Mutational analysis of a minibinder against an IS200-like transposase domain protein

The target was a transposase IS200-like domain-containing protein from Gammaproteobacteria, and the sequence used may represent a single domain of it.

Target sequence: MIRRSSPRPLYHITSRGDRREDSYRADGDRRMFLSLLADVCERFNWWGHAYCLMTNHYHLLMETPDGNLSKGMRHLNGVYTQRVNDVHSRCGHVFQGRYKAIIVQEEAYLKELARYIVLDPVRAQMVSQPEDWPWSSFRGTSHIGKIVYRT

Starting sequence of the 71-residue minibinder: EIKPKISIEEEGDNITIEIEFGDIEITARMSKKTAKEFIKILKEVGISKIKNPDQLIQFFLEIPKLIKKRQ

Modelled complex:
Amino acid sequence: MIRRSSPRPLYHITSRGDRREDSYRADGDRRMFLSLLADVCERFNWWGHAYCLMTNHYHLLMETPDGNLSKGMRHLNGVYTQRVNDVHSRCGHVFQGRYKAIIVQEEAYLKELARYIVLDPVRAQMVSQPEDWPWSSFRGTSHIGKIVYRT
Amino acid sequence: EIKPKISIEEEGDNITIEIEFGDIEITARMSKKTAKEFIKILKEVGISKIKNPDQLIQFFLEIPKLIKKRQ
Repeated sequence: MIRRSSPRPLYHITSRGDRREDSYRADGDRRMFLSLLADVCERFNWWGHAYCLMTNHYHLLMETPDGNLSKGMRHLNGVYTQRVNDVHSRCGHVFQGRYKAIIVQEEAYLKELARYIVLDPVRAQMVSQPEDWPWSSFRGTSHIGKIVYRT
Repeated sequence: EIKPKISIEEEGDNITIEIEFGDIEITARMSKKTAKEFIKILKEVGISKIKNPDQLIQFFLEIPKLIKKRQ
């Protein structure tokens, strides 16, 4: 990994889906979201440090050197919503309202926060161990170009 | 027209600044000393002059640099 010369604009990003429906109705939906996330990272010069896709929300740990978090998130959420709605013949919102971005001010928190994110399925009692949830960065496997896993 | 909404919450010696703007809520936690400097910088720039969320994000990228210069 190449070290950056500027400060690290790093965010813990969360969103929540519509309470009436799951945000991901099939494994294909999660694969689509991750593919779009990779496209966003390429287009907007993002670095992904961790992620976890739950049933009705996501956690992302992203670095946005060019100050374009809002623009990239609009692309990600907007395109995903359009595609999922088209695939499932529905309309409306997939994710609830605003997404939250918490500024991560110290690199020392990066590892601990990444671990916290990938353990969410265990805390939510969806799986017993984090490696049993395929939709997080815990496994270290990614189909996402610029996303960099940290364990 | 979308305008930023700023909330400030004090918890012990720490300040949480939350800014809602369009589809994003940005949160930063800092010491009272750092928060005082952060608020001062926001007033100097004029929060009402921020047109979109990415301009607001640009502020969050620059403020740590300004605080470091004063140290």

The site comprised a target strand, Y99 to I103, its flanking loops, a helical segment beginning at N68, and a stretch near the N terminus. In the starting design, the binder's third strand paired with the target strand through backbone hydrogen bonds, while its second helix lay across the rest of the site.

Nothing here was measured, as every structure was computed and every outcome inferred from those predictions. In each round, a script mutated the best binder so far, termed the template.

Round 1. T27L+D54R was predicted to compromise binding severely, and the starting design remained the template. Binder T27 had formed backbone hydrogen bonds with target A101 and I103 and rested against I102. Binder D54, in the second helix, had contacted target N68 and S70 and hydrogen-bonded to the backbone of S70 and K71. The variant could not be placed reliably on the target, and the effects of the two mutations could not be separated.

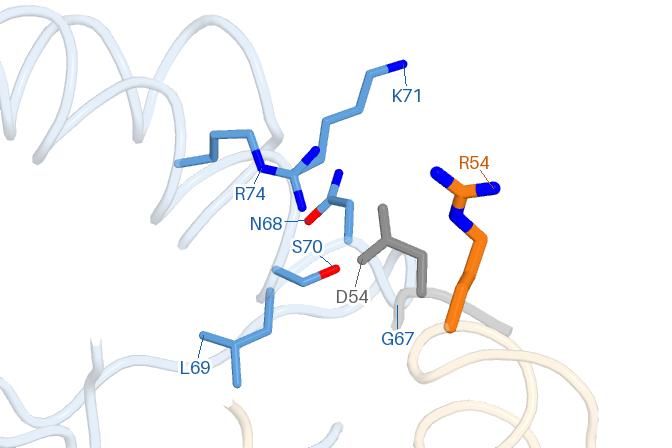
D54R beside target G67 to K71 and R74, with the old side chain in gray, the new one in orange and target residues in blue. Dashes in these pictures mark polar contacts in a single prediction; the discussion ignores those that don't recur across predictions.

Round 2. With E25D in place, the binder roughly matched the template in predicted binding, and the mutation was not kept. The shorter acid in the third strand preserved the backbone hydrogen bonds to target Y99 and A101 and added a contact with R98. Because this pairing used the main chain, it probably depended little on side-chain length.

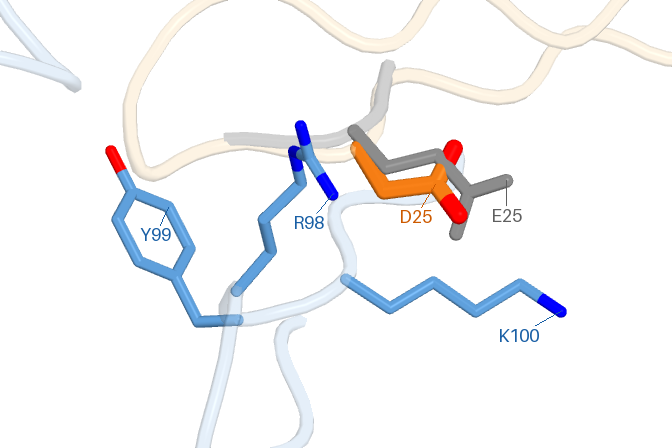
E25D with target R98, Y99 and K100.

Round 3. Judged against the template, the I26M+D54R variant had a far looser predicted hold on the target and was discarded. Binder I26, in the third strand, had packed against target I103, but no dependable pose emerged to show what methionine did there. The mutation shared with round 1 cast suspicion on D54R without isolating it.

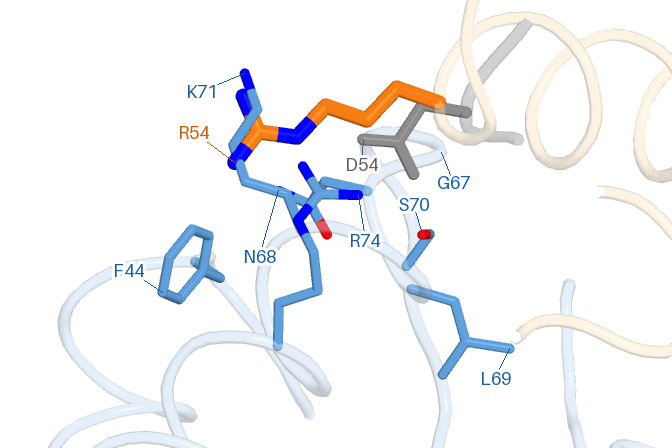
D54R, with the variant laid onto the earlier design's pose, near target F44, G67 to K71 and R74.

Round 4. In the models, E20W+D23Q appeared to compromise binding, so the template stood. In the binder's second strand, tryptophan exchanged the E20 salt bridge with target R98 for packing against R16. In the adjoining loop, binder Q23 hydrogen-bonded to target R98 but lacked the backbone pairing with Y99. Binder E25 gained a salt bridge to target K100, while binder G22, I24 and R29 lost contacts with target R98, A101 and Q105, respectively. These scattered losses suggested that the pair had disturbed the seating of the third strand.

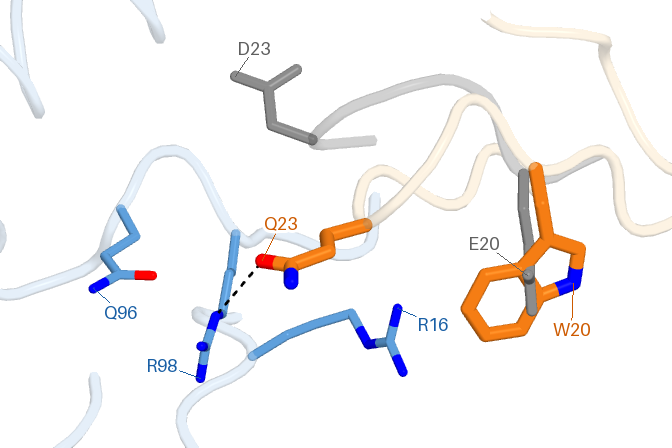
E20W+D23Q, with the old binder laid onto the new pose, near target R16, Q96 and R98.

Round 5. With D54Y in place, the binder was predicted to underperform the template by a wide margin and was dropped. This mutation alone left the binder without a reliable pose. A small carboxylate is well suited to accepting hydrogen bonds from exposed backbone NH groups near the start of a helix, as at target S70 and K71. Neither tyrosine nor the earlier arginine seemed likely to reproduce that arrangement.

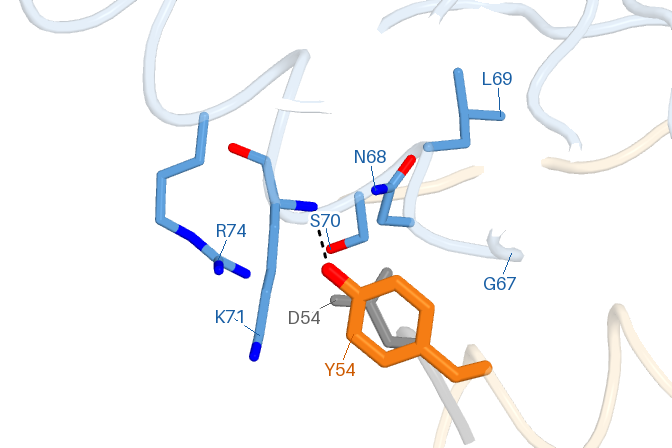
D54Y with target G67 to K71 and R74.

Round 6. Relative to the template, the modelled hold of P53K+D54I was far looser, and neither mutation was retained. Binder P53 had rested against target S70, and isoleucine at the neighbouring binder position offered no side-chain hydrogen bonding. Again no trustworthy pose was found. The result fitted a need for aspartate at position 54, although P53K may have contributed.

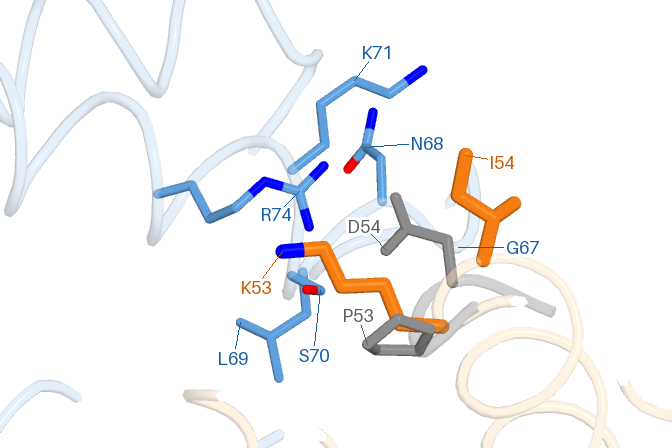
P53K+D54I, with the variant laid onto the earlier design's pose, near target G67 to K71 and R74.

Round 7. According to the predictions, I57L boosted binding greatly, and the variant became the template. Isoleucine in the binder's second helix had contacted target L69, whereas leucine reached both L69 and Y11. The two side chains are equal in size, so moving the branch point outward probably improved the fit to this hydrophobic patch. The gain came despite a lost contact between binder K65 and target P7.

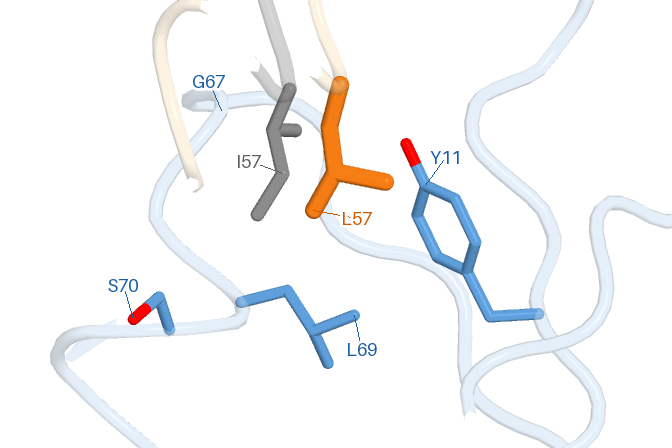
I57L with target Y11, G67, L69 and S70.

Round 8. Carrying D23R, the binder about matched the template in computed binding and did not replace it. In the template, binder D23 formed a salt bridge with target R74. Arginine gave this up and lay against target G97, keeping the backbone bond to Y99, while binder E20 lost its packing against target R98. Tolerance of the charge reversal suggested that the R74 salt bridge contributed little.

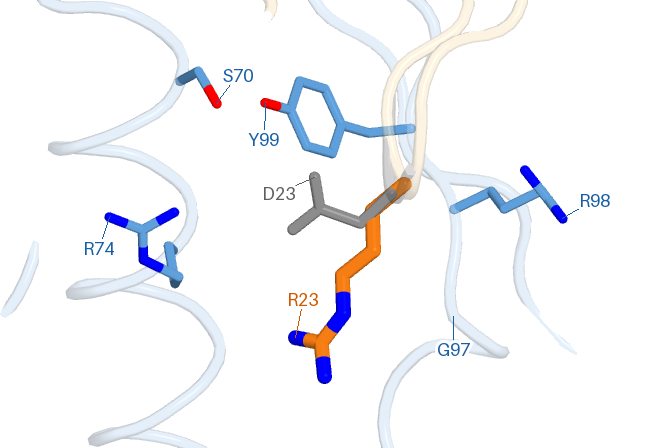
D23R with target S70, R74, G97, R98 and Y99.

Round 9. Compared with the template, D23E+L57E had a much looser predicted grip and was rejected. Binder E23 preserved the interactions with target R74 and Y99. Binder E57 hydrogen-bonded to the backbone of target L69 and S70 and still touched L69, but lost Y11. Binder D54 gained contacts with target S70 and K71, whereas binder E20, G22 and I24 lost contacts at target R98 or A101. Placing a charge against the hydrophobic patch was the likelier cause, though L57E was not tested alone.

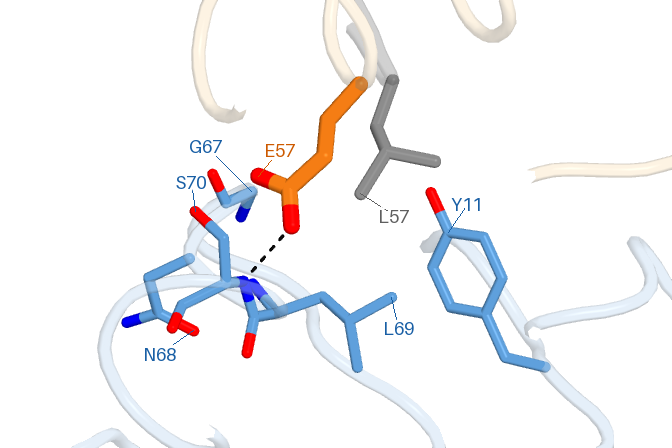
L57E with target Y11 and G67 to S70.

Round 10. K68E appeared neutral for predicted binding and was not adopted. Neither lysine nor glutamate at this position in the binder's second helix made a persistent target contact, which probably explained why reversing the charge mattered little in this template.

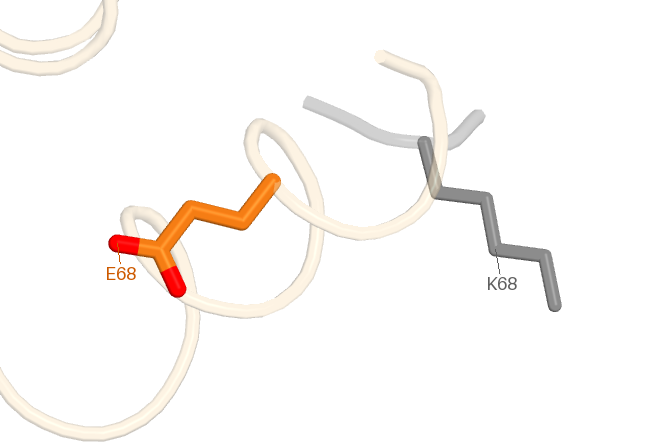
K68E, with the old binder laid onto the new pose and no target residue close enough to draw.

Round 11. With T27V+P64L in place, the binder was predicted to outperform the template and succeeded it. Binder V27 kept the backbone bonds to target A101 and I103 and packed against K100 as well as I102. Binder L64 reached target Q105, where proline had made no lasting contact. Valine generally suits strands, and leucine suits a helix interior better than proline does, so either mutation could have helped.

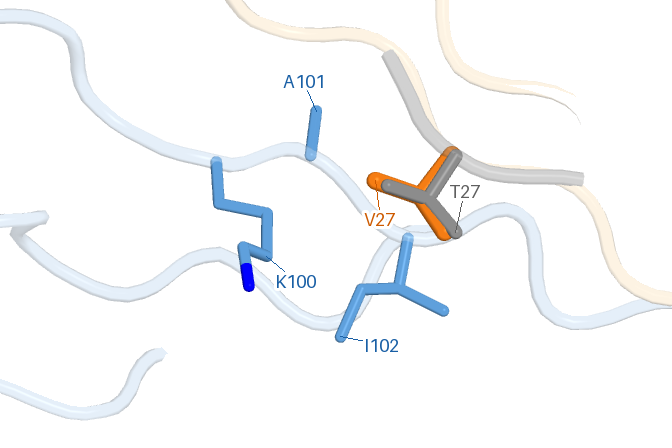
T27V with target K100, A101 and I102.

Round 12. Judged against the template, the computed hold of E20G+I24E was far looser, and the pair was set aside. Glycine removed the salt bridge and packing with target R98, and binder G22 also lost its hydrogen bond to that arginine. In the third strand, binder I24 had packed against target Y99 and A101. Glutamate lost the A101 contact, and its new hydrogen bonds to target S70 and Y99 and salt bridge to R74 apparently did not offset the combined losses.

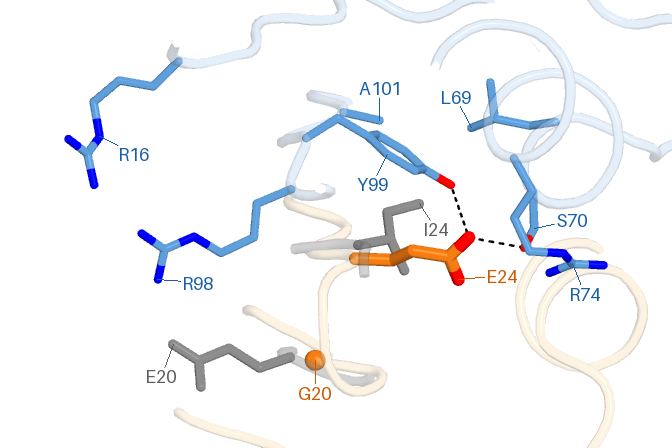
E20G+I24E with target R16, L69, S70, R74, R98, Y99 and A101.

Round 13. I24E alone was predicted to compromise binding severely, leaving the template unchanged. Binder E24 again hydrogen-bonded to target S70 and Y99 while losing A101, and target R98 lost its packing with binder E20 and its bond to binder G22. E20G was therefore not required for a large decline. The probable cost lay in replacing hydrophobic packing with a partly buried carboxylate.

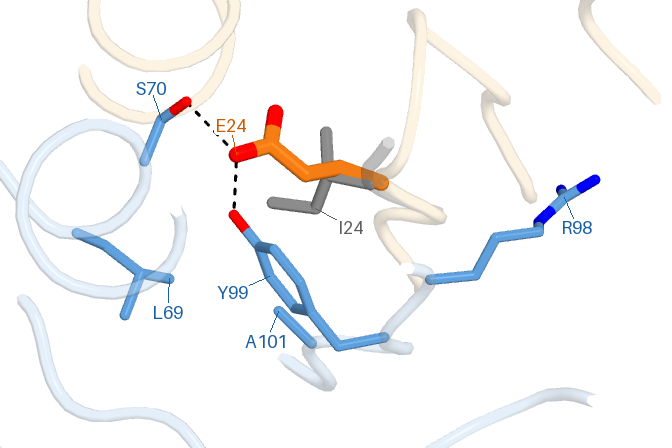
I24E with target L69, S70, R98, Y99 and A101.

Round 14. With L61Q+K65P in its second helix, the binder surpassed the template in modelled binding, and both mutations were carried forward. Binder Q61 kept the contact with target P9 and added packing and a hydrogen bond to Y11. Binder P65 lay against target P7, whereas lysine had touched S6. Binder A28 also met target I103, and binder K68 hydrogen-bonded to target Q105. The amide plausibly suited the target tyrosine, and proline may have reshaped the helix end, but their contributions were not separated.

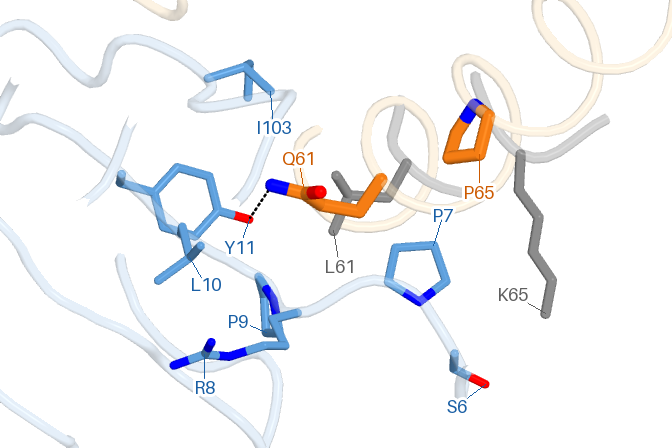
L61Q+K65P with target S6 to Y11 and I103.

Round 15. Against the template, E25Y+L57S showed a looser predicted hold and was not kept. Binder Y25 retained the strand pairing and added a hydrogen bond to target R98, which lost contacts with binder E20 and G22. Binder S57 touched and hydrogen-bonded to target Y11 but no longer reached L69, which binder I24 now contacted. Binder Q61 switched its hydrogen bond from target Y11 to the L10 backbone. Loss of leucine's hydrophobic bulk would agree with round 9, although E25Y could not be excluded.

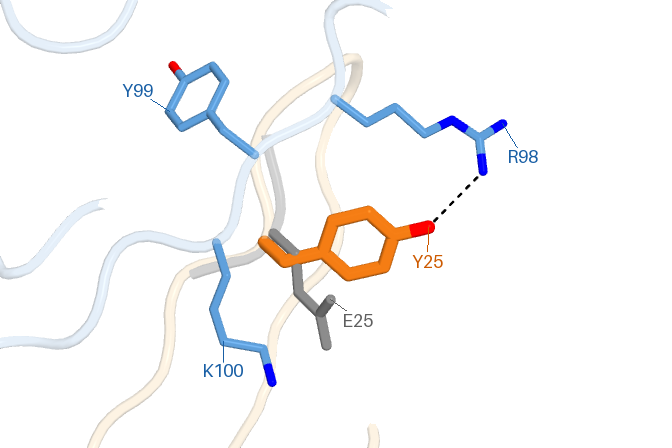
E25Y with target R98, Y99 and K100.

Round 16. In the predictions, I24Q appeared to compromise binding, and the template was retained. Binder Q24 kept the packing against target Y99 and A101 and hydrogen-bonded to S70 and Y99, while binder D54 gained a bond to target S70. The contacts alone did not explain the decline. Stripping water from a polar group may have cost more than the new bonds returned, which would also fit the larger penalty for charged glutamate.

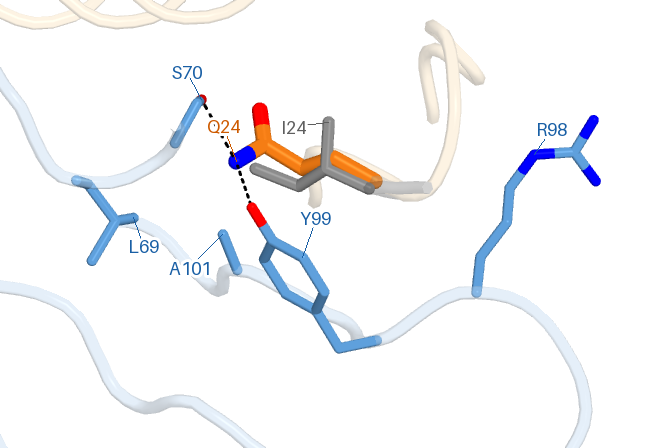
I24Q with target L69, S70, R98, Y99 and A101.

The best design overall came from round 14 and carried T27V+I57L+L61Q+P64L+K65P. It was predicted to bind far better than the starting design, and its interface was modelled with confidence.

Final sequence: EIKPKISIEEEGDNITIEIEFGDIEIVARMSKKTAKEFIKILKEVGISKIKNPDQLLQFFQEILPLIKKRQ

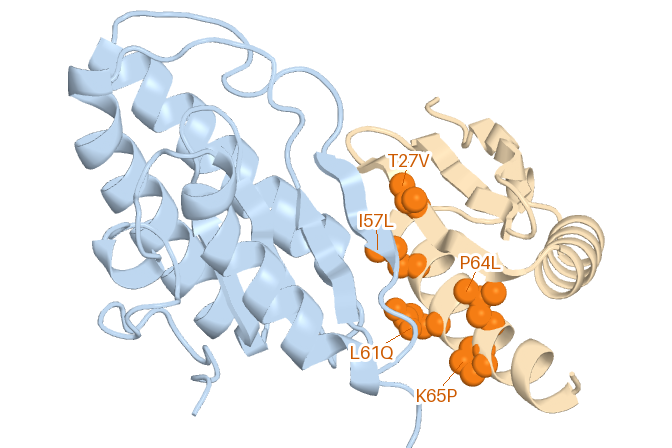
The whole final complex, with the target in pale blue, the binder in pale orange and side chains that differ from the start as orange spheres.

Taken together, the predictions favored a binder whose positions 23, 25 and 27 paired through the backbone with target Y99, A101 and I103. Positions 23 and 25 tolerated some side-chain variation, whereas position 24 favored hydrophobic isoleucine against target Y99 and A101. Binder E20 supplied a salt bridge to target R98, although its value was never tested alone.

In the binder's helix, the predictions favored aspartate at position 54, bonded to the backbone of target L69 to K71, and leucine at 57, spanning target Y11 and L69. Binder V27 with L64, and Q61 with P65, were favored as pairs that extended contact to target K100, Q105 and the N-terminal stretch. The changes to avoid were replacing binder D54 and placing polar or charged side chains at position 24 or, on the evidence of paired mutations, position 57, even when they formed new hydrogen bonds.